Client: The target is a DUF6922 domain-containing protein from Capnocytophaga: MKSAFLDKKFRDCIHPRVFWDCNFEELDIKKDKVFIIGRVLMRGTDKEIHFIEDNFSLKEIKEAVEKSTEVDDICVNYYRKLYLYESRRK

The starting antibody Fv, numbered sequentially along each chain, is: VH: EVQLVESGGGLVQPGGSLRLSCAASGYDFDDDMVNWVRQAPGKGLEWVGRIFMYIGIPQYSGKFKGRFTISADTSKNTAYLQMNSLRAEDTAVYYCARRSIVGLNNSAVWGQGTLVTVSS VL: DIQMTQSPSSLSASVGDRVTITCRSSQSILSSYGKNNLEWYQQKPGKAPKLLIYKTSNLQSGVPSRFSGSGSGTDFTLTISSLQPEDFATYYCFQNSVETSTFGQGTKVEIK

Here is the predicted structure of the unmutated complex.
């Protein structure tokens, strides 16, 4: 139920140019979550990256970048440390 | 336009301390990491450490045995390298280098370097 | 820290030559996530280094296509397919795939 709303927000916020190598209209924010997060983090504008940060938990982002083929090890290192940092500030 | 300016280099005696600064202009550092890299005269590049600017967490080469501390002040868009117990072999040009953690344009910006000379 | 060893330490070459530089790590830099972040830098005297290659084989924007990178795990290669006058410089590999990073000792490419 939540995925249809999130999918609309994804299509409103993310420009199709980020996914130039695939069919943007066939992407599913739920099914393709790992790919979408990784691609937007590496190729998105600041606003598009904020969409990811605003609509996924740090745990979800950390787990996605750990699996993604789109991101480099610096990105993984950062989100692992960010997750621990924010967890401990509670 | 993004620029990085290192400062704080100079002549210092063995055992002394020095703090280097890496100030950025043209954008905020929040989504970046800053690397410190040094090069002794006639020698190769050596990674000293880095800091993730937003969370303030540094990582270090083990070579320096805790003598160096990296910190950040995001309100001034500045990263720092605190060097203590300096030795002659620490004589080098010290560079800071920006790397974006996310986004397309992620590793192109280096400062011009600041010279640190450790001699008696 | 992981050691990065470049070979050769220096070489002499002529304009137009194919140049190959290798970089070997003391242990695999393939992360537990299946990634390598091996970079190649060019440095000319008195200048800051310039990034040529990132993620082992990706050409940085503005870098001529005569530069290429390859490798995996512990063995990596920078190739210049046809050396140009502006390519006489020192080249460094840089591992950036684990918690700490390391430069190779450098390879100086000189005019013959």
């Amino acid at each position: 139920m939540k995925s249809a709303f999130l999918d609309k927000k994804f299509r409103d916020c993310i420009h199709p140019r980020v996914f130039w190598d695939c069919n943007f209209e066939e992407l599913d924010i739920k099914k393709d979550k790992v790919f979408i997060i990784g691609r937007v983090l590496m190729r998105g504008t600041d606003k598009e990256i904020h969409f990811i940060e605003d609509n996924f938990s740090l745990k979800e982002i950390k787990e996605a970048v750990e699996k993604s083929t789109e991101v480099d090890d610096i990105c993984v290192n950062y989100y692992r440390k960010l997750y621990l940092y924010e967890s401990r500030r509670k | 336009e993004v620029q990085l300016v290192e400062s704080g280099g100079g002549l210092v005696q063995p055992g002394g301390s020095l703090r280097l600064s890496c100030a950025a202009s043209g954008y905020d550092f929040d989504d970046d990491m800053v690397n410190w890299v040094r090069q002794a005269p006639g020698k190769g590049l050596e990674w000293v450490g880095r800091i993730f600017m937003y969370i303030g967490i540094p990582q270090y080469s083990g070579k320096f045995k805790g003598r160096f501390t990296i910190s950040a002040d995001t309100s001034k868009n500045t990263a720092y390298l605190q060097m203590n117990s300096l030795r002659a072999e620490d004589t080098a040009v010290y560079y800071c280098a920006r790397r974006s953690i996310v986004g397309l344009n992620n590793s192109a910006v280096w400062g011009q370097g600041t010279l640190v000379t450790v001699s008696s | 820290d992981i050691q990065m060893t470049q070979s050769p330490s220096s070489l002499s070459a002529s304009v137009g030559d194919r140049v190959t530089i290798t970089c070997r790590s003391s242990q695999s830099i393939l992360s537990s996530y299946g990634k390598n972040n091996l970079e190649w830098y060019q440095q000319k005297p008195g200048k800051a280094p310039k990034l040529l290659i990132y993620k082992t084989s990706n050409l940085q924007s503005g870098v001529p296509s005569r530069f290429s990178g390859s490798g995996s795990g512990t063995d990596f290669t920078l190739t210049i397919s046809s050396l140009q006058p502006e390519d006489f410089a020192t080249y460094y590999c840089f591992q950036n795939s684990v918690e700490t990073s390391t430069f190779g000792q450098g390879t100086k490419v000189e005019i013959k």

Consultant: Every structure and outcome here is a computed prediction, unconfirmed by experiment.

Client: The first candidate is VH I55L + VL S97K. What do those positions touch?

Consultant: VH Ile55 rests against the target's Tyr78, Lys81, Leu82 and Tyr85, while VL Ser97 grazes its Asp73. The modelled interaction gets weaker, so the starting design remains the incumbent. Leucine keeps the same partners and lysine merely brushes target Ile74, but VH Phe52 loses target Asn77. These small shifts offer no clear explanation.

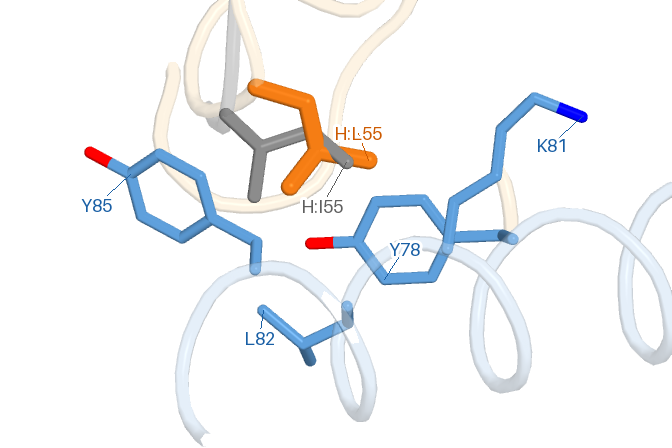
VH I55L beside target Tyr78, Lys81, Leu82 and Tyr85, with the old side chain gray, the new one orange and target residues blue. Each close-up shows one of several predicted models, with close polar atoms joined by dashes; the text goes by what most predictions agree on, which may be fewer bonds.

Client: What about VH G103L + VL N36I?

Consultant: VH Gly103 makes a backbone-to-backbone hydrogen bond with target Leu41; VL Asn36 has no lasting contact. The pair is predicted to destabilize the complex severely, leaving no reliable binding geometry. Perhaps the close backbone approach leaves little room for a side chain.

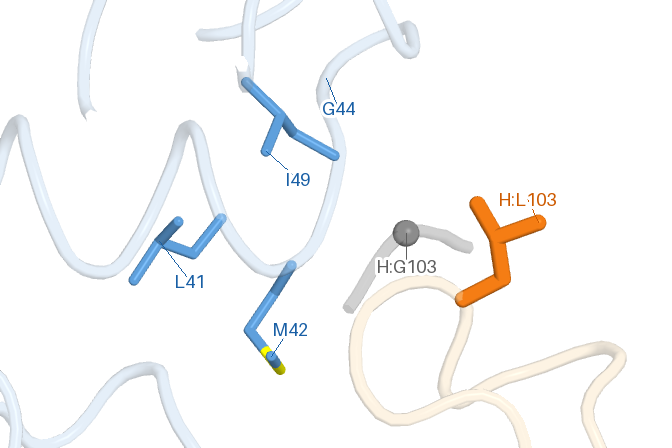
VH G103L overlaid on the incumbent's pose, near target Leu41, Met42, Gly44 and Ile49.

Client: And VH I101Y + VL E99A?

Consultant: VH Ile101 lies against target Tyr78, and VL Glu99 forms a salt bridge with target Lys81. This candidate is predicted to bind far more weakly, and its placement is uncertain. The bulky ring, the missing charge or both could be responsible.

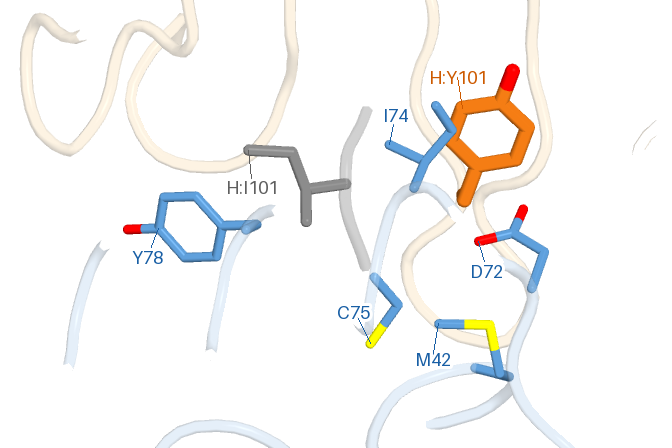
VH I101Y overlaid on the incumbent's pose, near target Ile74, Cys75 and Tyr78.

Client: How does VH F52I + VH Y54F + VL N96L fare?

Consultant: VH Phe52 contacts target Asn77, Tyr78 and Lys81, VH Tyr54 meets target Leu82, and VL Asn96 meets target Ile74. The modelled interaction gets much weaker, with no dependable pose. All three replacements are hydrophobic, which suggests that greasiness alone is insufficient here.

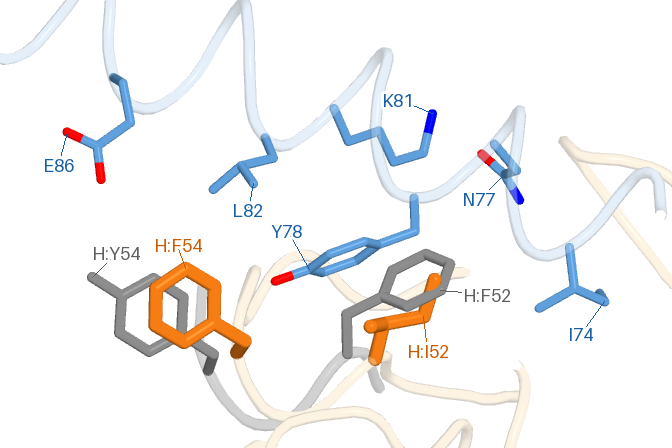
VH F52I + VH Y54F overlaid on the incumbent's pose, near target Asn77, Tyr78, Lys81 and Leu82.

Client: Take VH V102G + VL K35N + VL E99K.

Consultant: VH Val102 nestles against target Leu41, Ile49 and Tyr79. VL Lys35 hydrogen-bonds to the target backbone at Val65 and Ser68, and VL Glu99 pairs with target Lys81. The changes are predicted to destabilize the complex. The antibody docks differently, with VL Asn35 reaching the target's Arg89 backbone and VL Lys99 its Glu53, plausibly because three anchors disappear together.

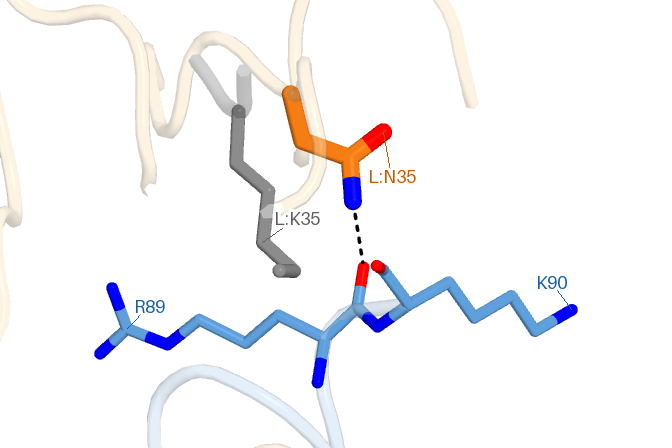
VL K35N near target Arg89 and Lys90, with the incumbent overlaid on the candidate's pose.

Client: What happens with VH I101Y + VL S97W?

Consultant: The original residues touch target Tyr78 and, faintly, Asp73, respectively. Predicted binding is much weaker, and no trustworthy pose emerges. Both candidates with VH Tyr101 behave this way, hinting at crowding, although neither tests it alone.

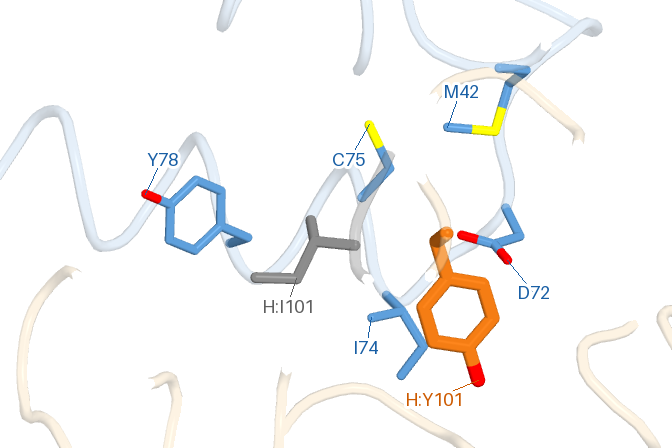
VH I101Y overlaid on the incumbent's pose, beside target Met42, Ile74, Cys75 and Tyr78.

Client: And VH F52P + VL K35N?

Consultant: VH Phe52 sits on the target helix bearing Tyr78, while VL Lys35 grips the backbone around target Ser68. This is predicted to destabilize the complex greatly, leaving the docking unresolved. Proline may distort its loop, and asparagine probably lacks lysine's reach.

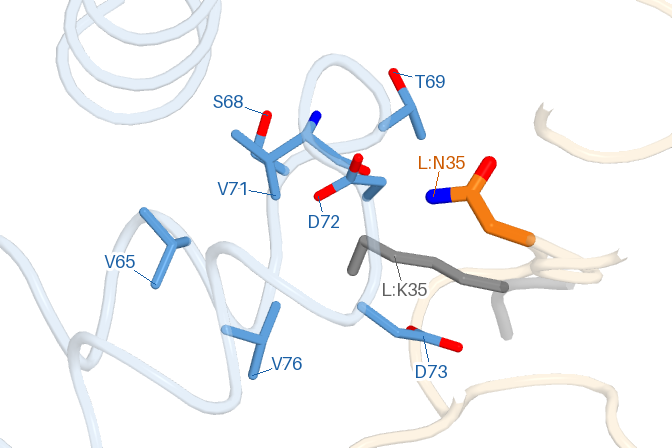
VL K35N overlaid on the incumbent's pose, near target Val65, Ser68, Val71 and Asp72.

Client: What of VH G103Y + VL Y33D + VL S97D?

Consultant: VH Gly103 bonds to target Leu41, and VL Ser97 skims target Asp73. VL Tyr33 touches target Glu66, Val76 and Arg80, hydrogen-bonding to the last. The candidate is predicted to bind far more weakly, without a credible pose. Two aspartates facing an acidic patch may be repelled, and tyrosine may crowd VH position 103.

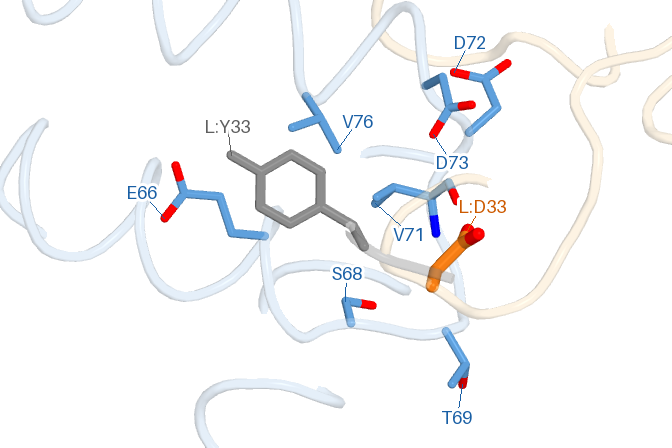
VL Y33D overlaid on the incumbent's pose, near target Glu66, Asp72, Asp73 and Val76.

Client: How about VH D30R + VL N96S?

Consultant: VH Asp30 has no consistent partner, and VL Asn96 leans on target Ile74. The modelled interaction gets much stronger, making this the incumbent. VH Arg30 hydrogen-bonds through its backbone to target Tyr78, and VL Ser96 only grazes target Ile74. Elsewhere, VL Lys55 gains a salt bridge with target Asp72, while VH Phe52 loses target Asn77 and Lys81. Better charge matching and a resettled interface may contribute, but neither change can be credited alone.

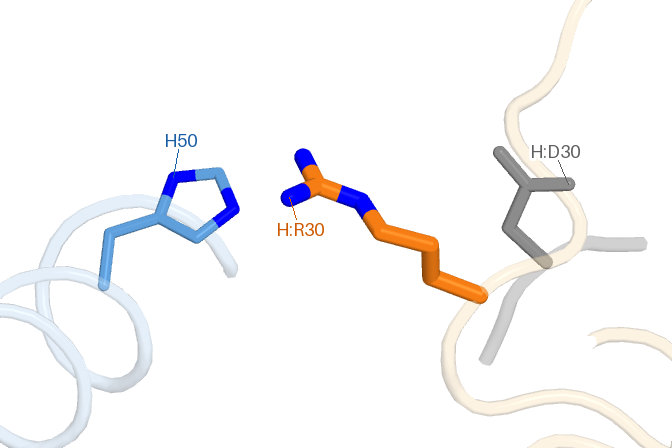
VH D30R beside target His50.

Client: On that background, what does VH I101L + VH L104M do?

Consultant: VH Ile101 contacts target Tyr78, and VH Leu104 contacts target Arg43. The candidate is predicted to bind more weakly, so the incumbent stays. Leucine retains its partner, and methionine makes backbone hydrogen bonds with target Met42 and Gly44. The contacts do not explain the decline.

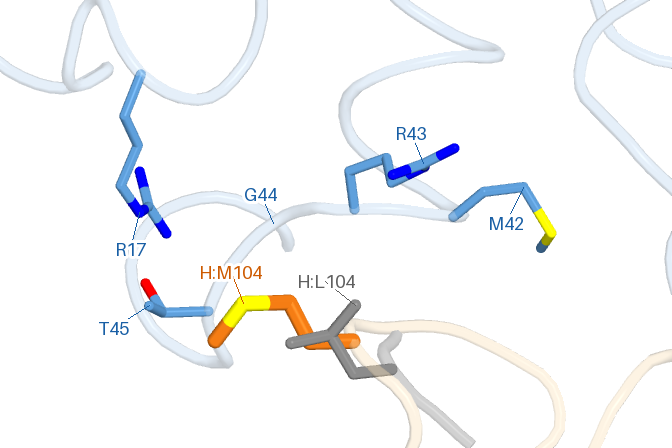
VH L104M beside target Met42, Arg43 and Gly44.

Client: Consider VH I57D + VL N37Y + VL S96R.

Consultant: VH Ile57 rests on target Lys81. VL Asn37 lightly touches target Asp72 and Ile74, and VL Ser96 brushes the latter. The trio is predicted to stabilize the complex and becomes the incumbent. VH Asp57 forms a salt bridge with target Lys81, VL Arg96 forms one with target Asp72, and VL Tyr37 hydrogen-bonds to target Asp73. Complementary polar chemistry probably outweighs the packing that VL Tyr33 loses.

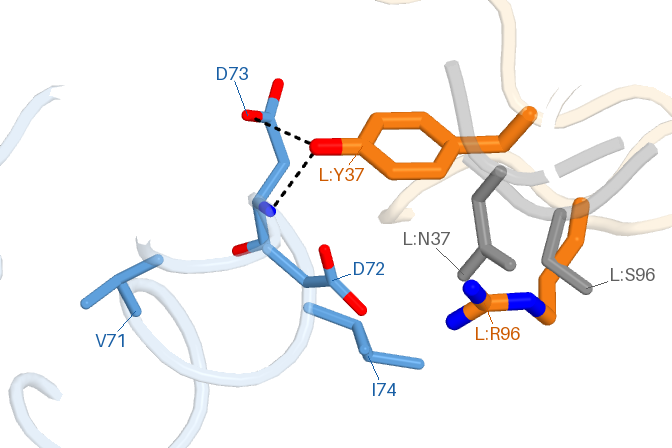
VL N37Y + VL S96R beside target Asp72, Asp73 and Ile74.

Client: And VH I101Q + VL Y33R?

Consultant: VH Ile101 now touches target Cys75 and Tyr78, while VL Tyr33 bonds to the backbone of target Glu66. The modelled interaction weakens, and the incumbent stands. The arginine pairs with target Asp73, but VH Met33 and VH Phe52 lose target Ile74. Polar glutamine, lying against target Ile74 and Tyr78, may suit that hydrophobic surface poorly.

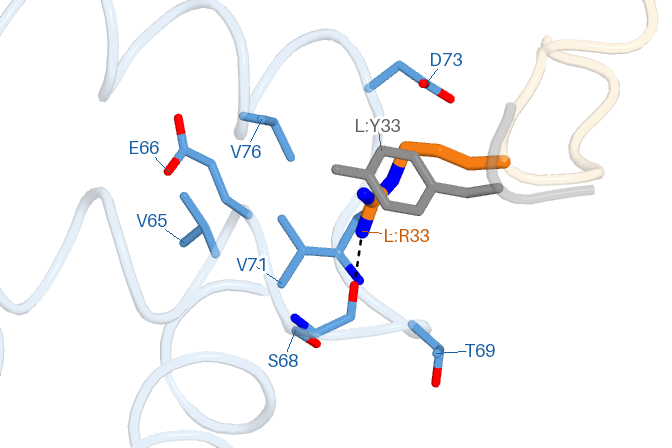
VL Y33R near target Glu66, Ser68, Val71 and Asp73.

Client: What about VH R30K + VH Y54K + VH G103Q?

Consultant: VH Arg30 bonds to target Tyr78, and VH Gly103 to target Leu41. VH Tyr54 covers target Leu82 and Tyr85 and hydrogen-bonds to its Glu86. This candidate is predicted to bind much more weakly and is dropped. VH Lys30 makes only glancing contacts, and VH Lys54 keeps just target Leu82. Glutamine finds the target backbone at Leu41 and Gly44, but apparently cannot offset the losses.

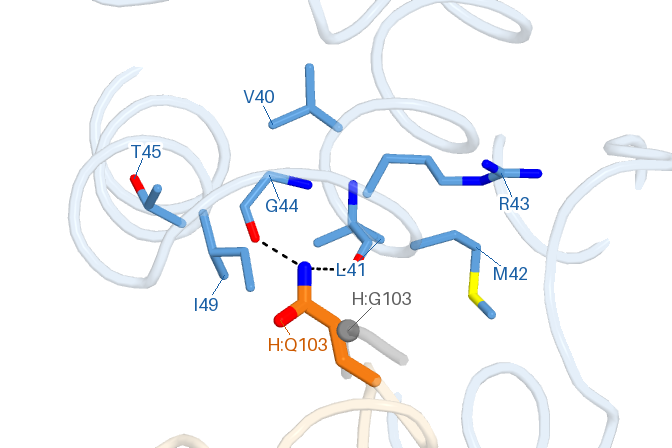
VH G103Q near target Leu41, Met42, Gly44 and Ile49.

Client: How does VH R50K + VH D57G + VL S31D compare?

Consultant: VH Arg50 sits near the like-charged target Lys81, VH Asp57 pairs with that lysine, and VL Ser31 grazes target Asp73. The set is predicted to destabilize the complex, so the incumbent holds. Neither new VH residue keeps a steady contact, and VL Asp31 presses against target Asp73. Losing a salt bridge while bringing two acids together is the likely cost.

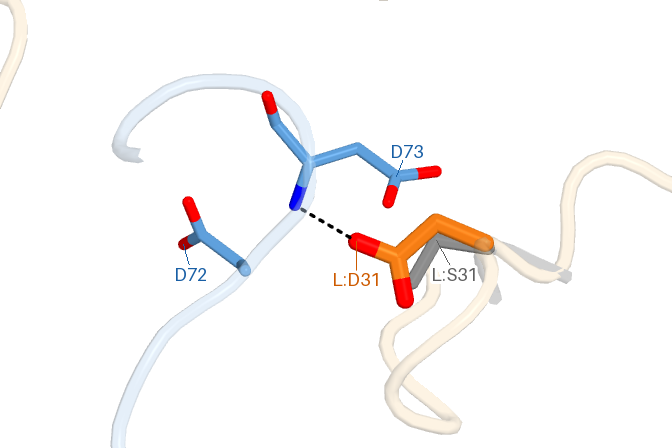
VL S31D near target Asp72 and Asp73, with the incumbent overlaid on the candidate's pose.

Client: And VH D31H + VH N106R?

Consultant: VH Asp31 lies close to another acid, target Glu53, while VH Asn106 has no regular contact. The modelled interaction gets stronger, giving a new incumbent. Histidine touches and hydrogen-bonds to target Glu53, whereas arginine just skims target Met42. Relieved repulsion is a plausible reason, though the changes are not separated.

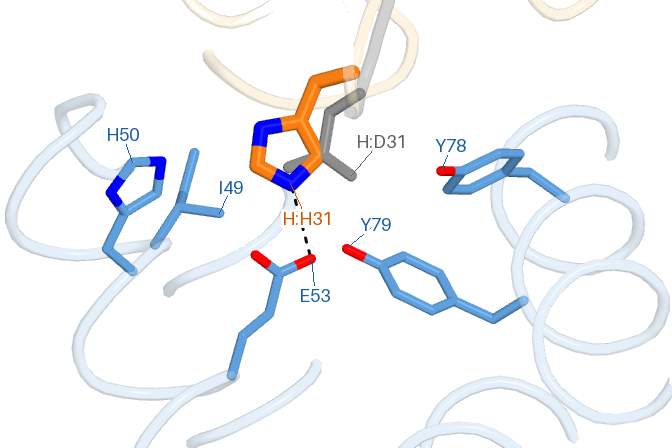
VH D31H near target His50, Glu53 and Tyr78.

Client: Which design is best overall?

Consultant: This incumbent, which is predicted to bind far more tightly than the start, with a confidently modelled interface. It carries VH D30R + VH D31H + VH I57D + VH N106R + VL N37Y + VL N96R: VH: EVQLVESGGGLVQPGGSLRLSCAASGYDFRHDMVNWVRQAPGKGLEWVGRIFMYIGDPQYSGKFKGRFTISADTSKNTAYLQMNSLRAEDTAVYYCARRSIVGLNRSAVWGQGTLVTVSS VL: DIQMTQSPSSLSASVGDRVTITCRSSQSILSSYGKNYLEWYQQKPGKAPKLLIYKTSNLQSGVPSRFSGSGSGTDFTLTISSLQPEDFATYYCFQRSVETSTFGQGTKVEIK

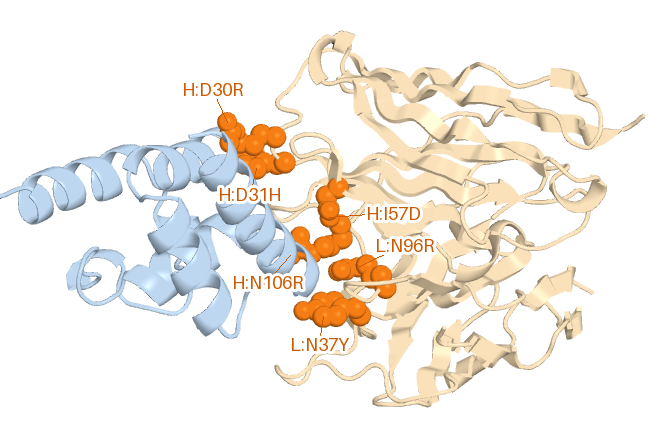
The final complex, with the target pale blue, the antibody pale orange and side chains differing from the start as orange spheres.

Client: So what does this target want from a binder?

Consultant: The predictions favor a hydrophobic core with matched charges around it. Aromatic VH Phe52 and Tyr54, with branched VH Ile55 and Ile101, cover the target helix from Ile74 to Tyr85. VH Val102 meets target Leu41 and Ile49, while VH Gly103 and Leu104 pair with the neighboring target backbone.

The target's acidic stretch from Glu66 to Asp73 favors bases and hydrogen-bond donors: VL Tyr33, Lys35, Tyr37 and Arg96. Target Lys81 suits an acid at VH 57, and the area around target Glu53 and Tyr78 suits VH Arg30 and His31.

The predictions argue against acids facing acids, replacing VH Ile101 or Gly103, stripping the core's aromatic rings and shortening VL Lys35. Because every candidate combines changes, each single-position preference remains an inference.